Substitutions in a nanobody designed against a plant ubiquitin-like domain

The starting design was a 122-residue nanobody, modelled against the strands and a neighbouring helix of a ubiquitin-like domain-containing protein from Erythranthe guttata. All structures and binding effects described here are predictions and may be mistaken.

Target sequence: MAAAGAQRVKEEKSEIIILNIQYNETGGQKYSFSTFTDVPLKEIFRKFCNNQDLIYGSIRFMIDGDRIRETQTPRDLKLEDGDLIDAFNDQIGGGCW

Starting nanobody: QVQLQESGGGLVQAGGSLRLSCAASGTILKDYLVGWYRQAPGKERELVAGITDSSSTAYADSVKGRFTISRDNAKNTVYLQMNSLKPEDTAVYYCAVVVTPGPEAGFLKPYWGQGTQVTVSS

Predicted starting complex, target first:
């Protein structure tokens, strides 16, 4: 278990990863962002919305069919480098102010 | 062409404080993710604190409440304020800036400084 312990320590530490957001309104085009595994995902969600001239909160972000809460971090969701997040227009409403 | 220079390390008694500085040339730190890392002998290099281009911060659990990362954009410098130092904080501390090379996903290109030694004695 010493080798597994070294891997778990490495996996538990803060790191920088690249995540991809796929926006289905643009035909599924992917947009890449770097972030720390311990920083809330709203960092890259706000950047995505700004880059696309969208109101933050008008977009629902999902992974594996589950909605992501903006306060969750990549570590909370066990995201790995290169992982894909789906972005959809939020038909029920809710806008960024 | 990116160059990072750490300074502010030294010998300090347990419970003491140090402030590390990371001055950059060849890049603008405010546009990128910047991290302080440390490496003790025989251990892997670990991220201690990071700051994003929107000034959000992240900290390793072992330093939360004791260390504070900050940035001075006018001086193109990132700082690490280290308080309540413990012997276990002894390490070489490195500044890194992560420049994402565009759409080549899955590849991070960190630029490292040469490091500054921090030694905390009992």
């Amino acid at each position: 278990m010493a080798a597994a312990g070294a891997q778990r320590v490495k996996e538990e530490k803060s790191e920088i990863i690249i995540l991809n957001i796929q926006y289905n309104e643009t035909g599924g085009q992917k947009y890449s962002f770097s972030t720390f595994t311990d920083v809330p995902l709203k960092e890259i969600f706000r950047k995505f919305c700004n880059n696309q001239d969208l109101i933050y909160g008008s977009i629902r972000f999902m992974i594996d069919g589950d909605r992501i809460r903006e306060t969750q971090t990549p570590r909370d969701l066990k995201l790995e480098d290169g992982d894909l997040i789906d972005a959809f227009n939020d038909q029920i409403g809710g806008g960024c102010w | 062409q990116v160059q990072l220079q750490e300074s502010g390390g030294g010998l300090v008694q347990a419970g003491g404080s140090l402030r590390l500085s990371c001055a950059a040339s060849g890049t603008i730190l405010k546009d990128y993710l910047v991290g302080w890392y440390r490496q003790a002998p025989g251990k892997e290099r670990e991220l201690v604190a990071g700051i994003t281009d929107s000034s959000s911060t992240a900290y390793a659990d072992s330093v939360k409440g004791r260390f504070t990362i900050s940035r001075d954009n006018a001086k193109n410098t990132v700082y690490l304020q280290m308080n309540s130092l413990k012997p276990e904080d002894t390490a070489v501390y490195y500044c890194a800036v992560v420049v994402t090379p565009g759409p080549e996903a899955g590849f991070l290109k960190p630029y490292w400084g040469q490091g500054t030694q921090v030694t905390v004695s009992s």

Numbering is sequential along each chain, without an antibody scheme. The nanobody's Leu33, Leu47, Thr52 and Ala58 gathered around target Phe36. In CDR2, Thr52, Ser54 and Ser56 hydrogen-bonded to target Glu43, while Asp53 formed a salt bridge with target Lys47. In CDR3, Val98 and Leu108 lay against target Ile16, and Thr100 hydrogen-bonded to target Ser34. Framework Glu46 paired with target Lys13. Each round altered the nanobody and was judged against the incumbent, the best design up to that point.

Round 1 introduced Ala58Val + Ala105Pro. Ala58 in CDR2 rested on target Phe36, and Ala105 in CDR3 grazed target Ile18, Asn20 and Ser32. The pair was predicted to stabilize the complex and was carried forward. Val58 reached target Ser14 and Asp38 as well as Phe36, whereas Pro105 made no steady contact. Fuller packing by valine is a plausible cause, although neither substitution was tested alone.

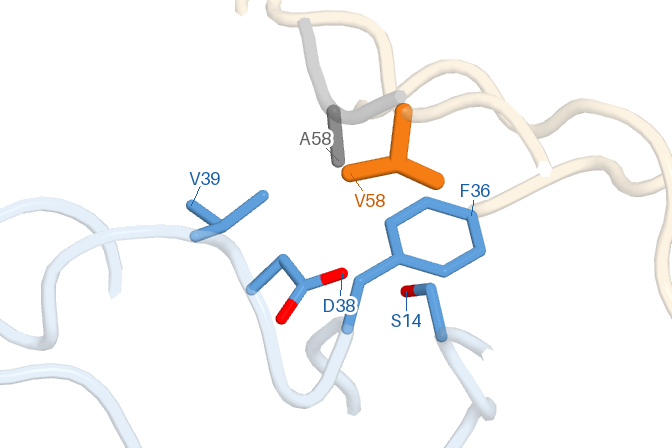
Ala58Val near target Ser14, Phe36 and Asp38, with the old side chain gray, the new one orange and target residues blue. In every panel, a dashed line is a polar contact in that particular model; only those that persist from model to model count as bonds in the text.

In round 2, Ser56Arg replaced a CDR2 hydrogen-bond partner of target Glu43. The modelled interaction got weaker. Arginine formed a salt bridge with Glu43 and packed against target Val39 and Pro40, but the nanobody's Thr52 lost its bond to Glu43. The long side chain may have disturbed a network suited to short hydroxyl groups.

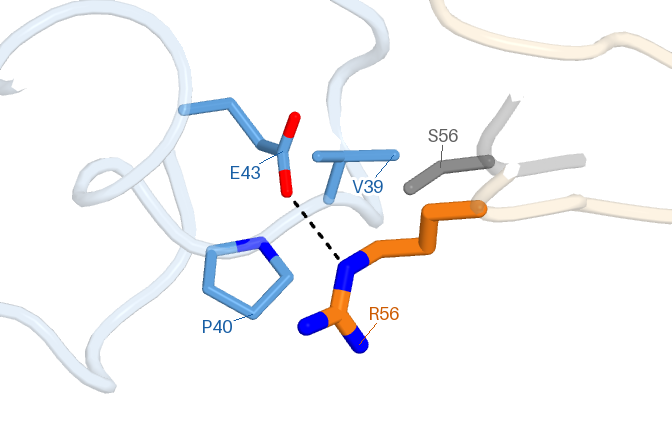
Ser56Arg beside target Val39, Pro40 and Glu43.

Round 3 combined Thr52Pro + Phe107Ile. Thr52 touched target Phe36 and Val39 and bonded to Glu43, while Phe107 in CDR3 had no lasting contact. The variant was expected to be a far weaker binder, and no reliable pose emerged. Proline lacks the hydroxyl and restricts the backbone, which could explain this, though a role for Ile107 cannot be excluded.

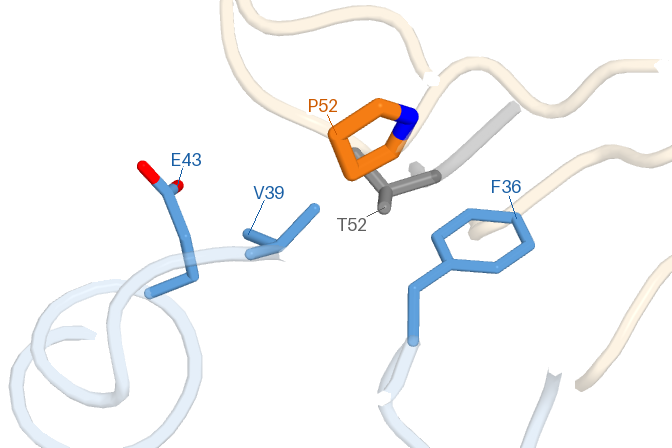
Thr52Pro with target Phe36, Val39 and Glu43.

Round 4 tested Thr100Ala, at a residue that now leaned on target Phe33. It was predicted to destabilize the complex. Alanine kept no steady hold on the target, suggesting that the lost packing mattered in this loop arrangement.

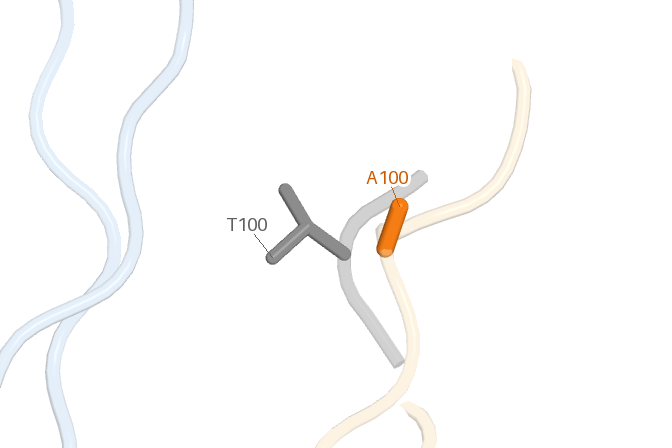
Thr100Ala, with the old binder overlaid on the new pose.

Round 5 changed the same Phe33-contacting threonine and a CDR3 glutamate without steady contacts, as Thr100Lys + Glu104Pro. A weaker modelled interaction resulted. Neither new residue engaged the target, and the pose shifted. The nanobody's Leu108 picked up target Phe33, apparently without making up the loss.

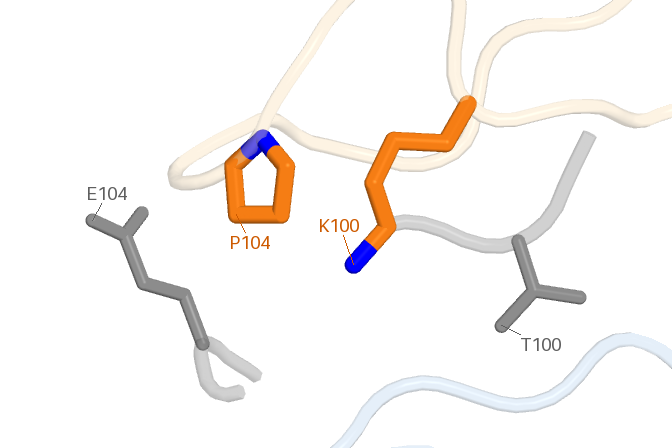
Thr100Lys + Glu104Pro, with the old binder overlaid on the new pose.

In round 6, Thr100Ala + Pro101Met altered that threonine and the next residue, which only brushed target Ser32. This design was expected to be a much stronger binder and became the incumbent. Met101 packed against target Tyr31 and Phe33. The backbones of the nanobody's Val99 and Ala100 hydrogen-bonded to target Ser34, and that of Gly102 to target Ser32. Since Thr100Ala alone had been unfavorable, the gain pointed to Pro101Met, at least alongside alanine. Removing proline probably let the loop pair with the target strand while methionine covered the aromatic rings.

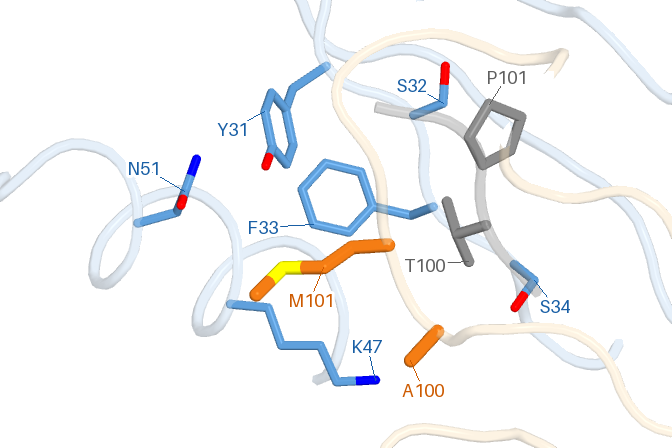
Thr100Ala + Pro101Met near target Tyr31, Ser32, Phe33 and Ser34.

Round 7 made Gly50Arg + Pro103Gly. Gly50 in CDR2 lay just within reach of target Phe36, and Pro103 in CDR3 rested on target Tyr31. The substitutions were predicted to destabilize the complex severely, leaving no dependable pose. Arginine may have crowded the interface, and glycine may have loosened the loop.

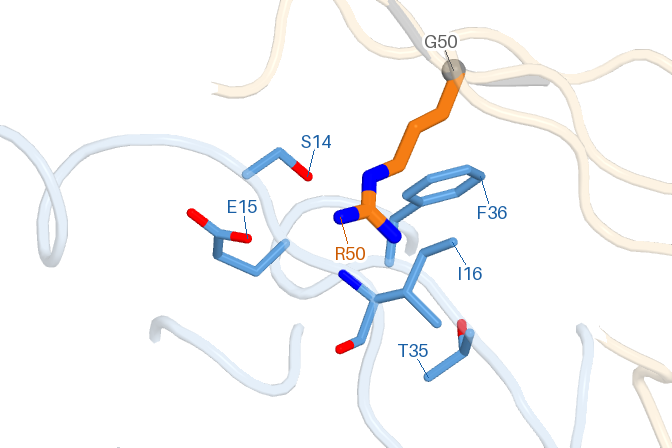
Gly50Arg near target Ile16, Thr35 and Phe36, with the variant overlaid on the earlier pose.

Round 8 examined Pro105Ile, where proline now touched target Ser32. The modelled interaction was essentially unchanged, and proline was retained. Isoleucine packed against target Ile18 and made a backbone hydrogen bond to Ser32, contacts that brought no evident benefit.

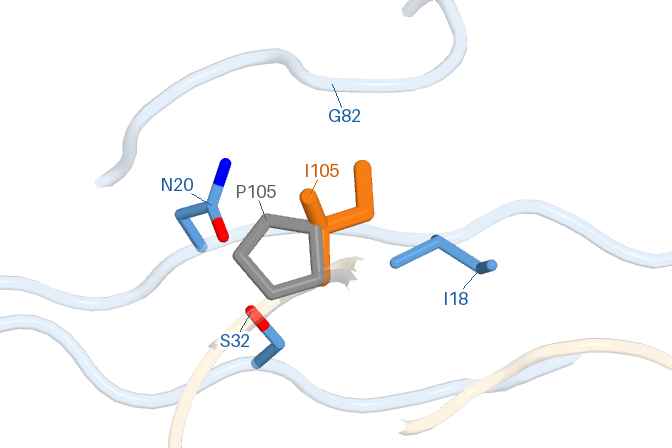
Pro105Ile beside target Ile18, Asn20 and Ser32.

Round 9 paired Leu33Trp + Ile51Phe. Leu33 in CDR1 covered target Ser34, Thr35 and Phe36, while Ile51 in CDR2 scarcely reached Phe36. A far weaker binder was expected. Tryptophan extended to target Glu43 and Ile44, Phe51 made no steady contact, and the pose moved, detaching the nanobody's Thr52 from Phe36 and Glu43. The added bulk probably could not fit the original arrangement.

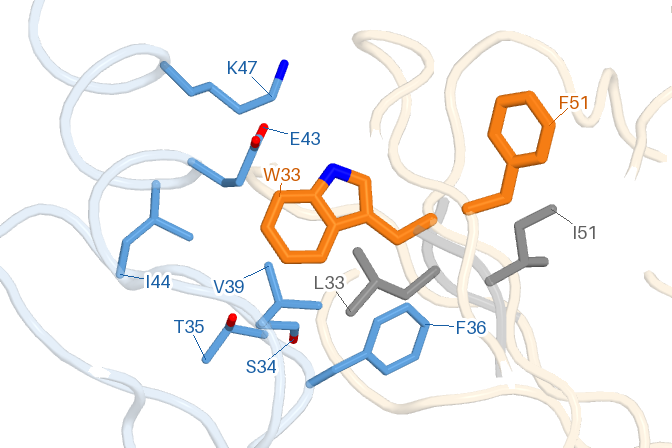
Leu33Trp + Ile51Phe near target Thr35, Phe36, Glu43 and Ile44.

Round 10 introduced Ser54Asp + Ala100Tyr. Ser54 sat at the fringe of target Glu43 and Lys47, and Ala100 shared a backbone hydrogen bond with target Ser34. Predicted stability stayed about level, so the incumbent stood. Asp54 gained a salt bridge with Lys47 but approached the like charge of Glu43, effects that may have cancelled. Tyr100 kept the backbone bond and touched Lys47.

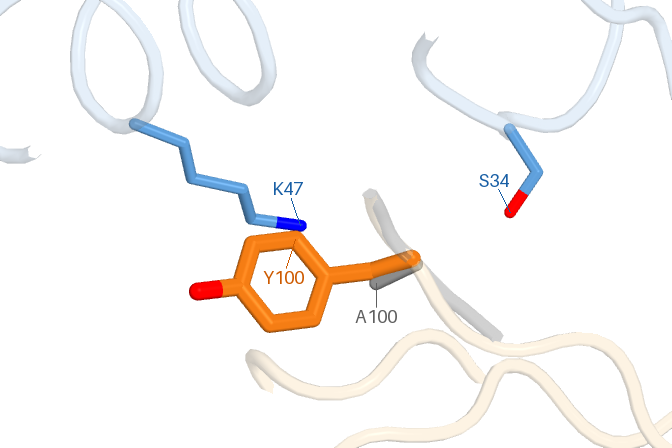
Ala100Tyr with target Ser34 and Lys47.

In round 11, Leu33Ile reshaped the side chain lying over target Ser34, Thr35 and Phe36. The modelled interaction got stronger, and this variant became the incumbent. Isoleucine preserved those contacts and added target Ile16, which the nanobody's framework Tyr37 now also touched. Different branching at the same size seemingly fitted this hydrophobic surface better.

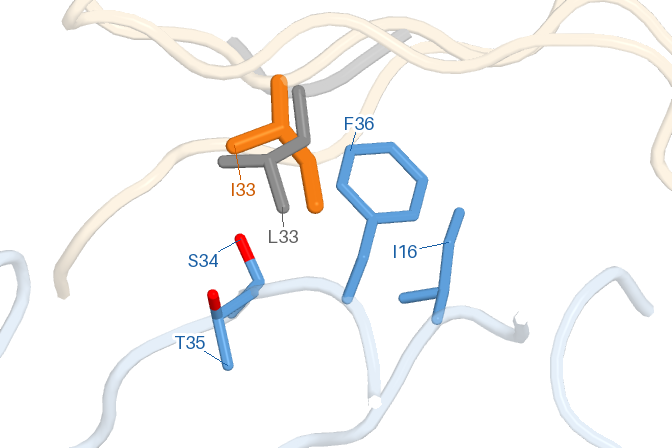
Leu33Ile against target Ile16, Ser34, Thr35 and Phe36.

Round 12 tested Val34Tyr + Val58Tyr. Val34 in CDR1 skimmed target Phe36, and Val58 packed against target Ser14, Phe36 and Asp38. Marked destabilization of the complex was predicted. Tyr34 remained marginal, while Tyr58 lay on target Asp38 and Pro40. The pose shifted and the nanobody's Ile33 lost target Ile16 and Ser34, suggesting displacement by the larger rings.

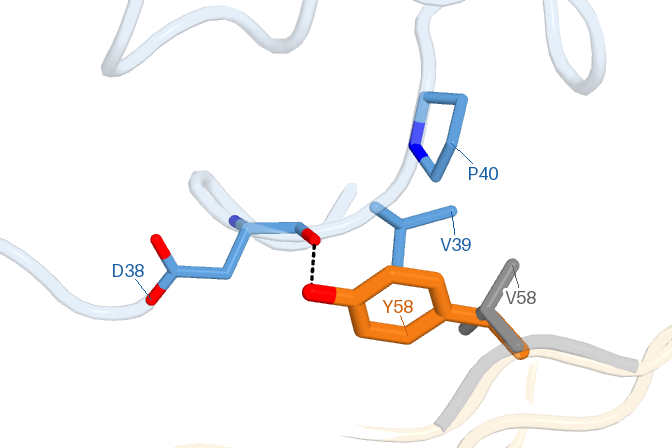
Val58Tyr near target Asp38, Val39 and Pro40, with the old binder overlaid on the new pose.

Round 13 applied Val58Tyr alone to the same valine. This too was expected to be a much weaker binder. Tyrosine retained target Ser14 and Asp38 but lost Phe36, so it was sufficient for a large penalty, probably because its ring could not sit where valine did.

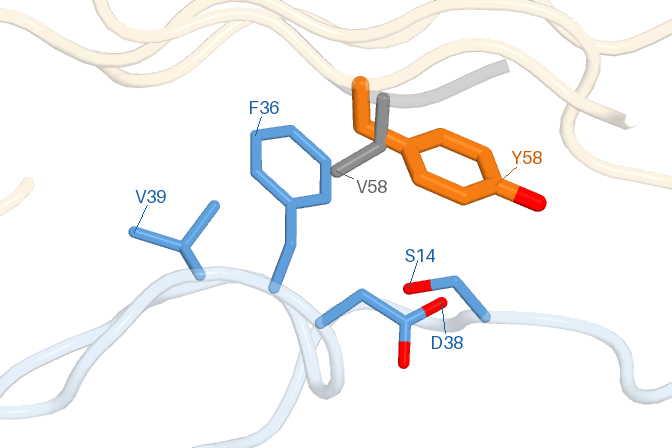
Val58Tyr beside target Ser14, Phe36 and Asp38.

Round 14 combined Gly50Met + Met101Val. Gly50 bordered target Phe36, and Met101 now lay among target Phe33, Lys47 and Asn51. The modelled interaction weakened sharply, and no pose could be assigned with confidence. Crowding at position 50, the shorter reach of valine, or both could have been responsible.

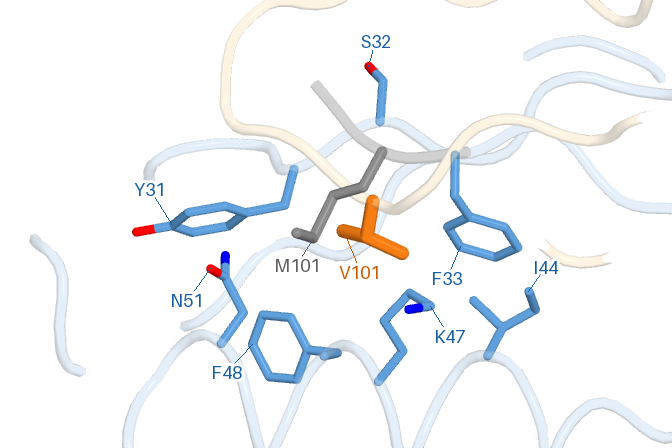
Met101Val near target Phe33, Lys47 and Asn51.

Round 15 made Thr52Gln + Pro105Val. Thr52 contacted target Phe36, Val39 and Glu43, while Pro105 lightly touched target Asn20 and Ser32. The pair was predicted to destabilize the complex greatly. Gln52 hydrogen-bonded to target Thr35 and the Phe36 backbone but abandoned Glu43. Val105 made the same contacts as the tolerated isoleucine of round 8, making glutamine the likelier cause.

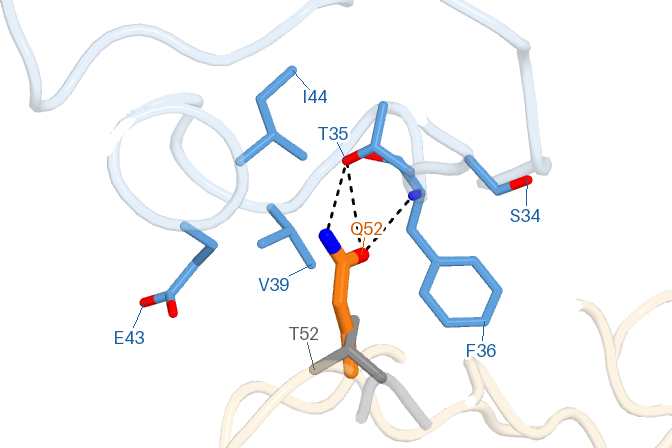
Thr52Gln with target Thr35, Phe36, Val39 and Glu43.

In round 16, Asp53Thr + Leu108Tyr replaced the salt-bridge partner of target Lys47 and a leucine spanning target Ile18, Ser32, Phe33 and Ser34. The result was expected to be a weaker binder. Thr53 made only a hydrogen bond to Lys47. Tyr108 kept the packing and added bonds to the target backbone, but the nanobody's Tyr37 and Val98 lost target Ile16 and Ser34, respectively. Either the missing charge or the larger ring may have been costly.

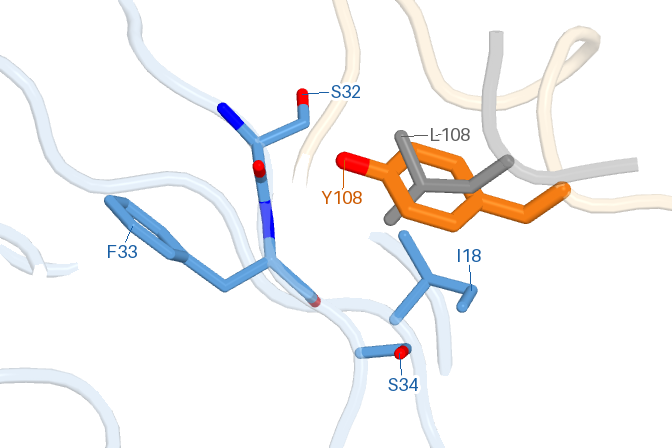
Leu108Tyr against target Ile18, Ser32, Phe33 and Ser34.

Round 17 tested Gly50Ser, at the glycine bordering target Phe36. The modelled interaction became far weaker. Serine hardly touched target Val39, yet the pose moved and the nanobody's Ile33 and Tyr37 left target Ile16. Together with the arginine and methionine variants, this suggested little room for any side chain here.

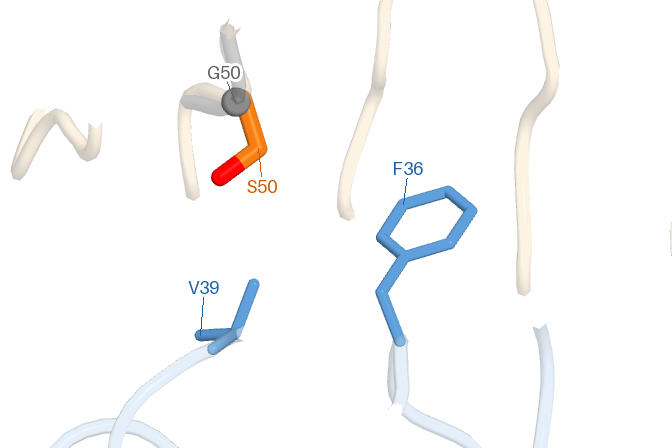
Gly50Ser near target Phe36 and Val39, with the old binder overlaid on the new pose.

The best design overall came from round 11 and carried Leu33Ile + Ala58Val + Thr100Ala + Pro101Met + Ala105Pro. It had a confidently modelled interface and was expected to be a much stronger binder than the starting nanobody.

Final nanobody: QVQLQESGGGLVQAGGSLRLSCAASGTILKDYIVGWYRQAPGKERELVAGITDSSSTVYADSVKGRFTISRDNAKNTVYLQMNSLKPEDTAVYYCAVVVAMGPEPGFLKPYWGQGTQVTVSS

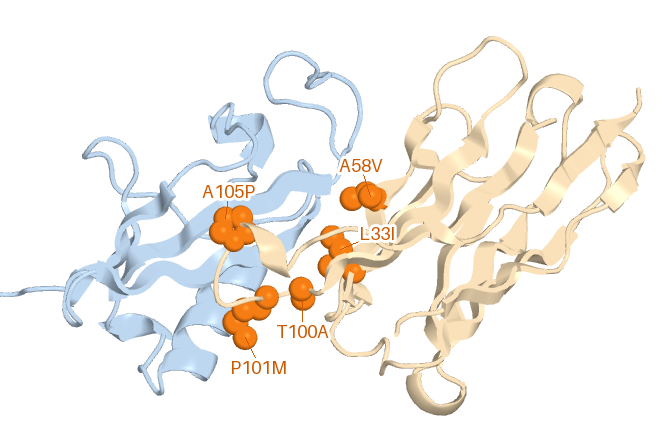
The whole final complex, with the target pale blue, the nanobody pale orange and side chains that differ from the start as orange spheres.

Taken together, the predictions favored compact hydrophobic residues around target Phe36 and Ile16, namely isoleucine at nanobody position 33 and valine at 58, with glycine left at 50. They favored a CDR3 backbone able to pair with target Ser32 and Ser34, with flexible, nonpolar Met101 on target Phe33 and Leu108 alongside. At the target helix, the preferred design kept the short hydroxyl side chains of Thr52 and Ser56 for Glu43, and Asp53 for Lys47. Position 105 appeared tolerant, as did 100 once its backbone was paired. The predictions argued against tyrosine at 58, arginine at 56 and a side chain at 50 and, less directly, against tryptophan at 33 or replacing Thr52. Added contacts were not enough when existing ones around Phe36 or Glu43 were lost.